The binder covered a patch of the pyridoxamine 5'-phosphate oxidase N-terminal domain-containing protein from Actinomycetes where strands, short helices and loops meet. Valines and aromatic side chains lay there beside a cluster of positive charges, and a helix bearing an aspartate and a lysine ran along one side. The structures and effects on binding described here were all predicted by computation, and none was measured.

Target sequence: MSSRSPAPPPGIASGACAIKLSDSARALLARPLYAVLATTDGDGAPATSVVWYGLDGDDIVVSSQEGRLKVRNAQRRPAVSLCVYDPEDPQRYVEVRGTALVSEDEGRALAVRLAERYAGPGAGEDFLKQPPEDIRVVLRITPERVTGNAR

Starting sequence of the 68-residue minibinder: MDPPPDEDDPDVRSVVEEVLRRARGYSDDERLRLVLELMKEGGIADSDYLDFVMAAAMHQLRARLAAE

Predicted structure:
């Protein structure tokens, strides 16, 4: 588990230090947008996928399942990037670079929350009913650098 | 957010039509299991697209059966 530093050194930006999201970035990220998550594949090549996400404080949480490419990539190389844009003004966007921690989705709580947010009432129940051998996980991204014009 | 996007998605359409053909009278839980099985047979099972297809297919199935 990565830990947050108490504060970065004065006058020098550090890409390794956890940061808080600005009000502008939070306003965009709080919407149920489709995000593009970038991970590093086994040979160093980038891989992207479209994901559902949510906010938990300043962390970004992504629901997935053991064995999927993004999960395997993040476990091997936890540096990730997530990007959203405003579909009504697509030049307005935020990219969050950070470190992903993969953990089990206890009780499938995140899967349920995001399914209902993006897919509507009842969709969360379907995730609860998936076979128990299908292990759901949370990718928790601690922001370390935010770019884009909505930062 | 209501309903899932991609109502015209060909994987979603294919899964929904097959479930209605084979399992119209099944319970909601049994239809969910068939959806998951059909997606695995179609080679979707290991992608994040699975979450989208499952959610959209179940939404459409419920809507179609409620209209009957």
């Amino acid at each position: 588990m990565s830990s947050r530093s108490p504060a970065p050194p004065p006058g020098i930006a550090s890409g390794a230090c956890a940061i808080k999201l600005s009000d502008s970035a939070r306003a965009l990220l709080a919407r149920p947008l489709y995000a593009v998550l970038a991970t590093t594949d086994g040979d160093g090549a980038p891989a992207t996928s479209v994901v559902w996400y949510g906010l938990d404080g300043d962390d970004i949480v992504v629901s997935s399942q053991e064995g999927r490419l993004k999960v395997r990539n993040a476990q091997r190389r936890p540096a990730v990037s997530l990007c959203v844009y405003d579909p009504e003004d697509p030049q307005r966007y935020v990219e969050v670079r950070g470190t992903a921690l993969v953990s089990e989705d206890e009780g499938r709580a995140l899967a349920v929350r995001l399914a209902e947010r993006y897919a509507g009432p009842g969709a969360g129940e379907d995730f609860l009913k998936q076979p128990p051998e299908d292990i759901r996980v949370v990718l928790r991204i601690t922001p370390e650098r935010v770019t884009g014009n909505a930062r | 957010m209501d309903p899932p996007p991609d109502e015209d998605d060909p994987d979603v359409r294919s899964v929904v039509e097959e479930v209605l053909r084979r399992a119209r009278g099944y319970s909601d839980d049994e239809r969910l299991r068939l959806v998951l099985e059909l997606m695995k047979e179609g080679g979707i099972a290991d992608s994040d697209y699975l979450d989208f297809v499952m959610a959209a297919a179940m939404h459409q199935l419920r809507a179609r059966l409620a209209a009957e």

The binder's third helix supplied most of the starting interface. Its Asp48 formed salt bridges with target Arg68 and Lys70, and its Asp51 with target Arg68 and Arg136. Binder Phe52 rested on target Val50 and Trp52, while binder Met54, Met58 and Arg62 lined up around target Asp126. From the binder's second helix, Asp29 and Leu32 reached target Lys129.

The first variant, M54F in the third helix, was expected to enhance affinity greatly. The phenylalanine lay against target Asp126, Phe127 and Gln130, just as the methionine had, so the gain probably came from a broad, rigid ring fitting that surface better than a flexible chain. Binder Leu36 also came to rest on target Gln130 and Pro131. This variant became the working design.

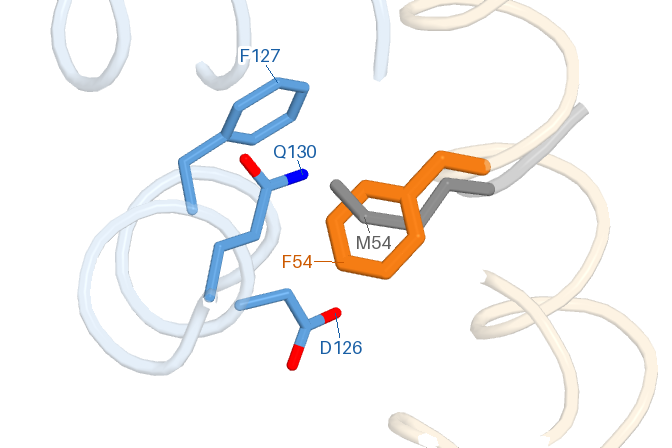
M54F beside target Asp126, Phe127 and Gln130, with the old side chain in gray, the new one in orange and target residues in blue. Each close-up shows one of several predicted models, with close polar atoms joined by dashes; the description keeps to bonds found in a majority of the models.

D2S, in the binder's N-terminal loop, left expected affinity about the same. Neither aspartate nor serine kept a lasting contact with the target, so the charge there seemed to matter little. The mutation was not kept.

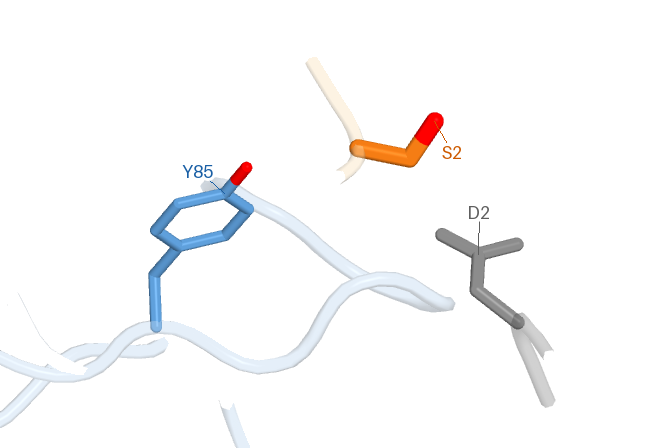
D2S with target Tyr85, the old binder superimposed on the new pose.

A large reduction in affinity was expected from F54K. The lysine still touched target Phe127 and hydrogen-bonded to Gln130, but it lost the packing against Asp126 and brought a positive charge close to target Arg136. Repulsion and the loss of the ring probably outweighed the new bond. Binder Leu36 also let go of the target, and the working design retained Phe54.

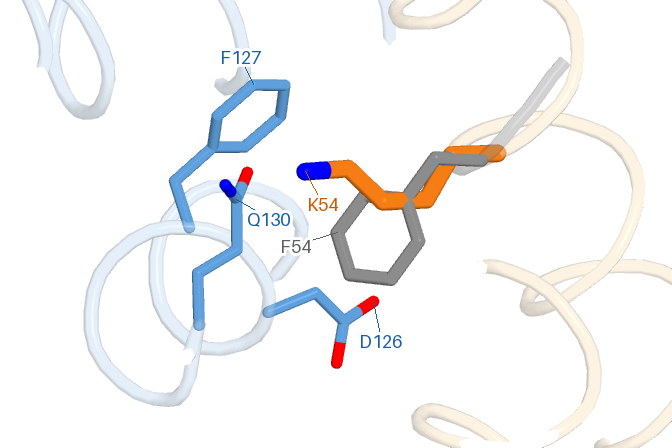
F54K among target Asp126, Phe127 and Gln130.

Together, D29Y in the second helix and D48E in the third were expected to reduce affinity sharply. Binder Asp29 had paired with target Lys129, and binder Asp48 had bonded to target Ser64 and Arg68. The variant could not be placed reliably on the target, so there were no new contacts to explain the result, and neither mutation could be blamed alone.

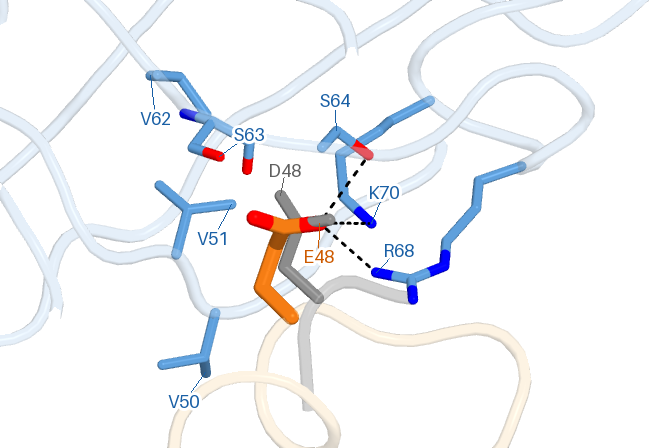
D48E with nearby target residues, including Ser64, Arg68 and Lys70.

The third-helix pair D51T and R62Q was also expected to reduce affinity greatly. Binder Asp51 had bridged target Arg68 and Arg136 while lying against Trp52 and Phe127, and binder Arg62 had paired with target Asp126. Neutral side chains cannot form those salt bridges, which may be why no dependable model of the complex emerged. The share of each mutation was unresolved.

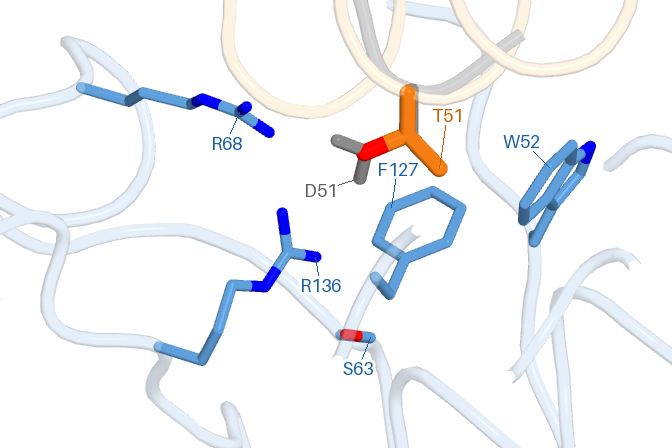
D51T near target Trp52, Arg68, Phe127 and Arg136, with the variant superimposed on the earlier design's pose.

With D48L and A55F, again in the third helix, expected affinity fell steeply. Leucine gave up the aspartate's hydrogen bond to target Ser64 and salt bridge to Arg68, and only brushed Val50 and Lys70. At binder position 55, where alanine had made little contact, phenylalanine pressed against target Trp52, Ala115, Ala123 and Phe127, while binder Asp51 lost its packing on Trp52. The added nonpolar contact came with lost polar bonds and possibly crowding, either of which could have been costly.

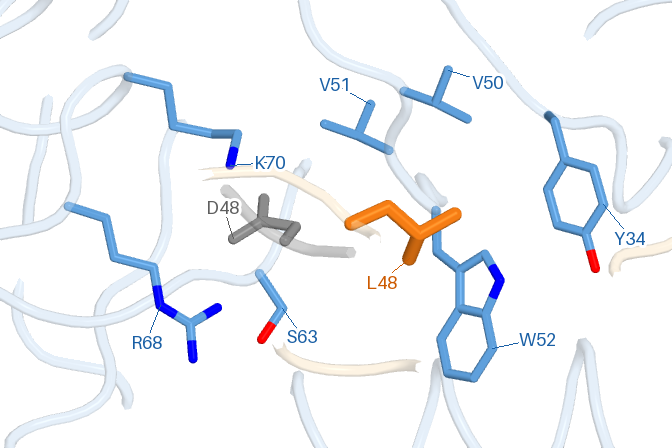
D48L and the surrounding target residues, including Val50, Arg68 and Lys70.

S47D, in the loop before the third helix, and L50M, within that helix, were jointly expected to enhance affinity. Like the serine, the aspartate only grazed target Arg68 and Lys70, now along with Ser49, and methionine touched Arg68 less than leucine had. Direct contacts did not explain the gain, although an extra negative charge near these basic residues may have helped at a distance. Both mutations entered the working design.

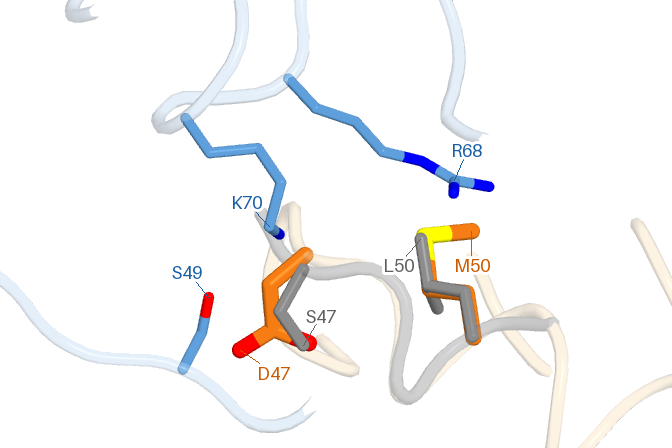
S47D and L50M beside target Ser49, Arg68 and Lys70.

A variant combining D2S, D29Q, D48E and M50A was expected to enhance affinity by a wide margin. Binder Gln29 replaced a salt bridge to target Lys129 with a hydrogen bond to its backbone. Binder Glu48 kept the aspartate's partners, target Val51, Ser64, Arg68 and Lys70, and its extra methylene may have let it reach them more comfortably. Binder Ser2 stayed free of the target, and Ala50 only skimmed target Arg68. Elsewhere, binder Arg33 gained a salt bridge to target Glu133, and binder Phe52 settled onto target Val50 and Val51. No single mutation could be credited, and all four were carried forward.

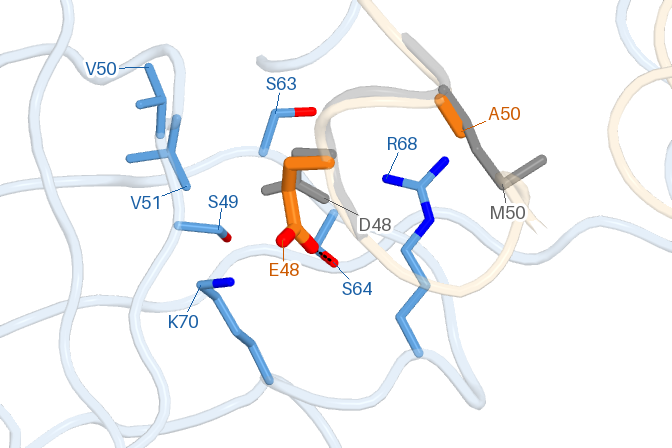
D48E and M50A with target residues including Val51, Ser64, Arg68 and Lys70.

A45D, in the loop before the third helix, made no appreciable difference to expected affinity. Both side chains made only glancing contact with target Arg68, and no salt bridge formed. An acid merely in the neighbourhood of the basic cluster was apparently not enough here, and the working design kept its alanine.

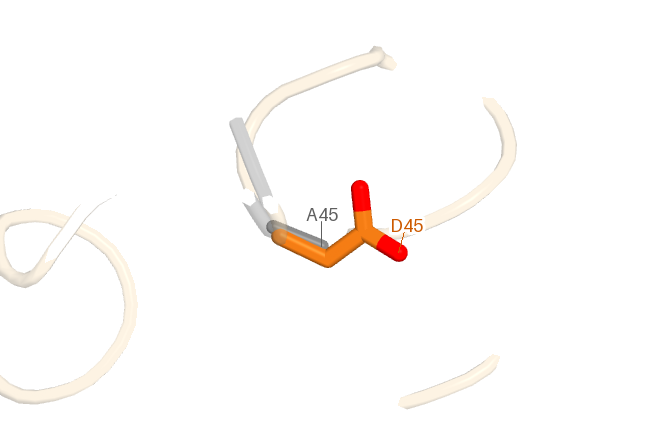
A45D, with no target residue near enough to be drawn.

Affinity was expected to drop when the loop mutations P4D, E7Y and D47S were combined with F54M. Binder positions 4 and 7 had no stable target contact before or after, and Ser47 remained at the fringe of target Arg68. Binder Met54 met the same target residues as the phenylalanine, but binder Gln29 and Arg33 lost their hold on target Lys129, Pro131 and Glu133. Giving up the ring was a plausible contributor, given the earlier effect of M54F alone, though this variant did not isolate it.

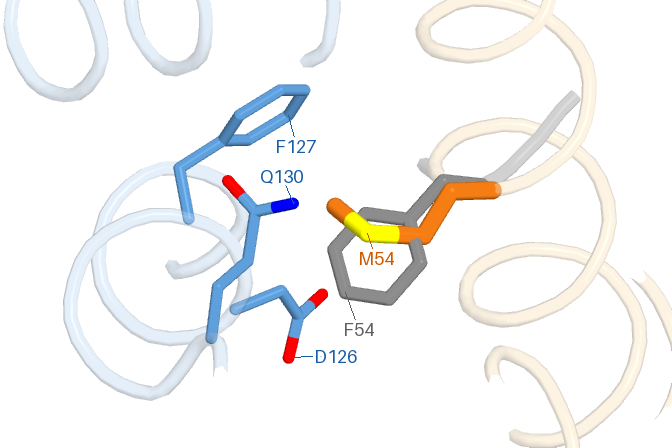
F54M against target Asp126, Phe127 and Gln130.

F54K, now made in the updated working design, was again expected to reduce affinity greatly. As before, lysine touched target Phe127 and hydrogen-bonded to Gln130 while sitting near the like charge of Arg136. The same result in two backgrounds suggested that the site itself disfavored a positive side chain.

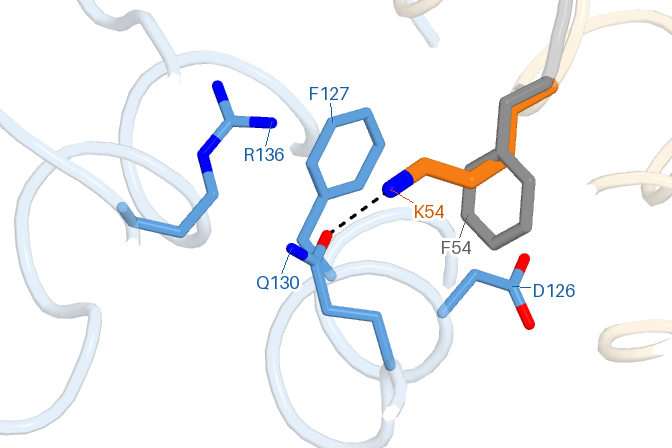
F54K with target Asp126, Phe127, Gln130 and Arg136.

On its own, D51L was expected to reduce affinity severely. Leucine is close to aspartate in size and branching, but it cannot pair with target Arg68 and Arg136, and the variant found no reliable position on the target. This pointed to the carboxylate as the important feature of binder Asp51, even with the aromatic rings of target Trp52 and Phe127 next to it.

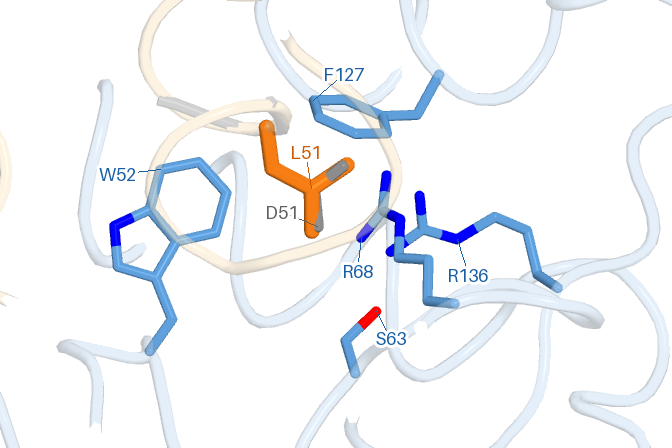
D51L near target Trp52, Arg68, Phe127 and Arg136, with the variant overlaid on the earlier design's pose.

The loop mutations S2Y and A45E were together expected to reduce affinity. Tyrosine gave the binder's N-terminus new contacts with target Pro32, Arg117 and Tyr118, while Glu45, like the alanine, scarcely reached target Arg68. Meanwhile binder Asp46 lost its backbone hydrogen bond with target Leu69 and its salt bridge with Arg72, and binder Glu48 fitted less closely against target Ser64. The peripheral packing seemed a poor trade for these interactions.

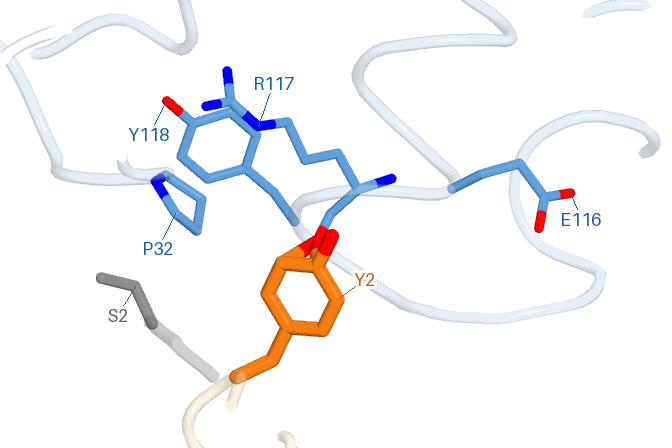
S2Y beside target Pro32, Glu116, Arg117 and Tyr118, with the old binder overlaid on the new pose.

Pairing S2A with A55F brought a large reduction in expected affinity. Binder Ala2 only brushed target Tyr34, whereas Phe55 made full contact with target Trp52, Ala119, Ala123 and Phe127. Although binder Glu48 picked up contacts, binder Asp46 lost bonds to target Leu69 and Arg72, and binder Arg33 parted from target Glu133. The bulky ring may have nudged the binder out of position. That would fit both variants containing A55F, although neither tested it alone.

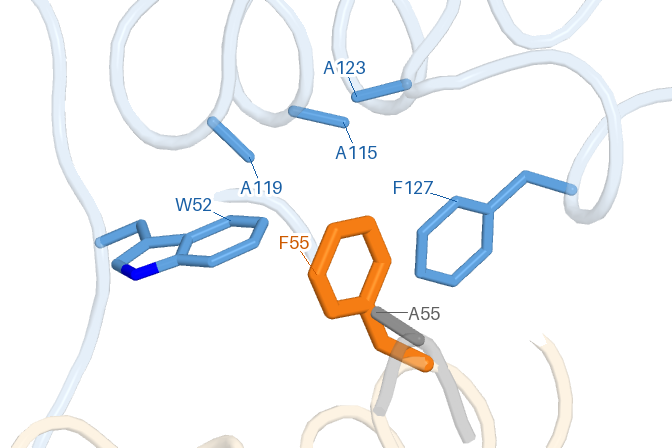
A55F among target Trp52, Ala115, Ala119, Ala123 and Phe127.

The aromatic mutations P3F, Q29W, L32Y and A50Y, made together, were expected to reduce affinity greatly. In the binder's N-terminal loop, Phe3 reached target Tyr34. In its second helix, Tyr32 added a hydrogen bond to target Lys129, but Trp29 lost the glutamine's bond to that residue's backbone. Binder Tyr50 found no lasting partner. The backbone bond between binder Asp46 and target Leu69 also disappeared, as did the packing of binder Asp51 on target Trp52, so the added bulk probably disturbed the existing fit.

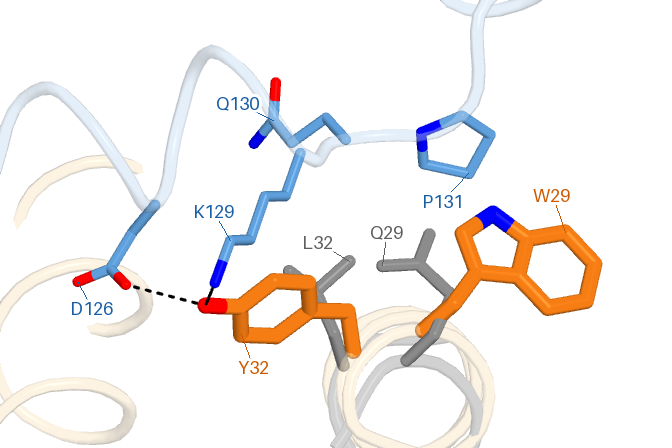
L32Y and Q29W beside target Asp126, Lys129, Gln130 and Pro131.

Much weaker affinity was expected for R33A combined with E48K. In the second helix, binder Arg33 had lain on target Pro131 and paired with Glu133, and alanine did neither. Binder Lys48 lost all the glutamate's contacts, presumably repelled by target Arg68 and Lys70. Binder Phe52 also came away from target Val50 and Val51. With both ends of the interface disrupted, the cost could not be divided between the mutations.

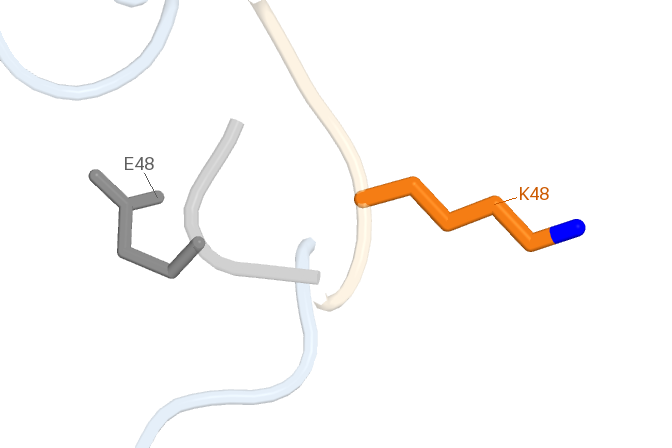
E48K with the old binder superimposed on the new pose and no target residue close enough to be drawn.

E48D and M58F, both in the third helix, were expected to reduce affinity sharply. Binder Asp48 kept the bonds to target Ser64, Arg68 and Lys70 but no longer lay against Val51, while binder Phe58 touched target Asp126 as the methionine had. Such modest differences did not account for so large an effect. The shorter acid, the stiff ring beside a target carboxylate, or both could have been responsible.

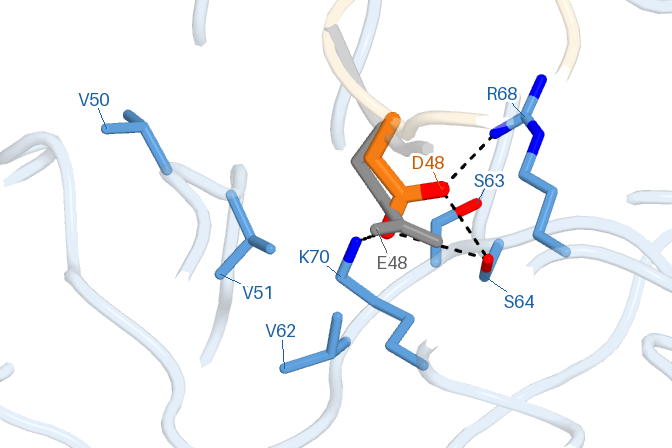
E48D with target residues including Val51, Ser64, Arg68 and Lys70.

The single mutation E48V was expected to reduce affinity greatly. Valine nestled against target Val50, Val51 and Trp52 but could not replace the glutamate's hydrogen bond to Ser64 or its salt bridges to Arg68 and Lys70. Nearby, binder Asp46 lost bonds to target Leu69 and Arg72. Nonpolar contact thus appeared to be no substitute for an acid at this position.

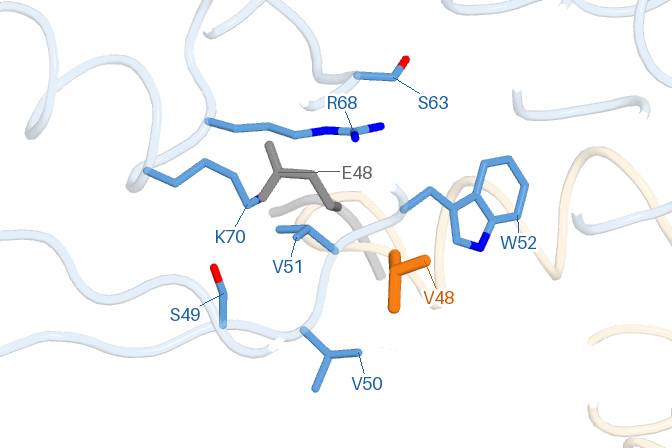
E48V with target residues including Val50, Val51, Trp52, Arg68 and Lys70.

The best design overall was the working design reached through M54F, then S47D with L50M, then D2S, D29Q, D48E and M50A. It differed from the start by D2S, D29Q, S47D, D48E, L50A and M54F. Its expected affinity was far higher than that of the start, and its interface was modelled with confidence.

Final sequence: MSPPPDEDDPDVRSVVEEVLRRARGYSDQERLRLVLELMKEGGIADDEYADFVFAAAMHQLRARLAAE

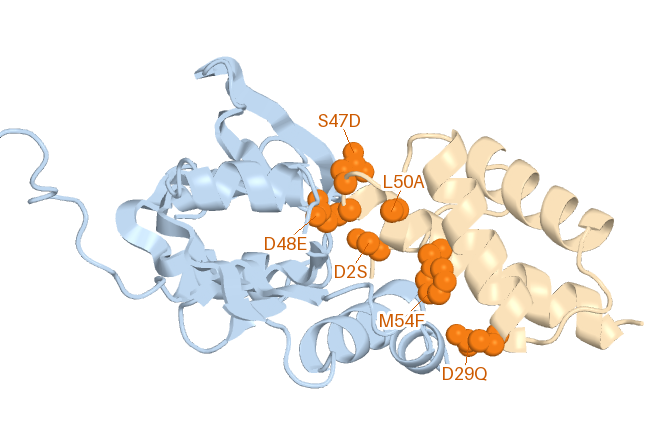
The whole final complex, with the target in pale blue, the binder in pale orange and the side chains that differ from the start as orange spheres.

The predictions favored a binder that met the target's basic cluster with well-placed acids. Binder position 51 called for aspartate, between target Arg68 and Arg136. Position 48 called for an acid reaching target Ser64, Arg68 and Lys70, probably glutamate, although it was never compared with aspartate in isolation. Binder Asp46 extended this network to target Leu69 and Arg72. It was never mutated, but several poorer variants lost its bonds.

Beside the acids, the predictions favored phenylalanine at binder position 54, against target Phe127. The best design also set binder Phe52 on target Tyr34, Val50, Val51 and Trp52, and binder Met58 and Arg62 on target Asp126. Its second helix used Gln29, Leu32, Arg33 and Leu36 to hold the target stretch from Lys129 to Glu133, though none of these supporting residues was tested alone.

The clearest things to avoid, by prediction, were lysine at binder position 54 and nonpolar replacements for the acids at 48 and 51. Combined mutations also argued, less directly, against a positive charge at 48 and a bulky ring in place of Ala55. Aromatic residues added around the rim made new contacts, but the variants carrying them lost established bonds and were expected to bind more weakly.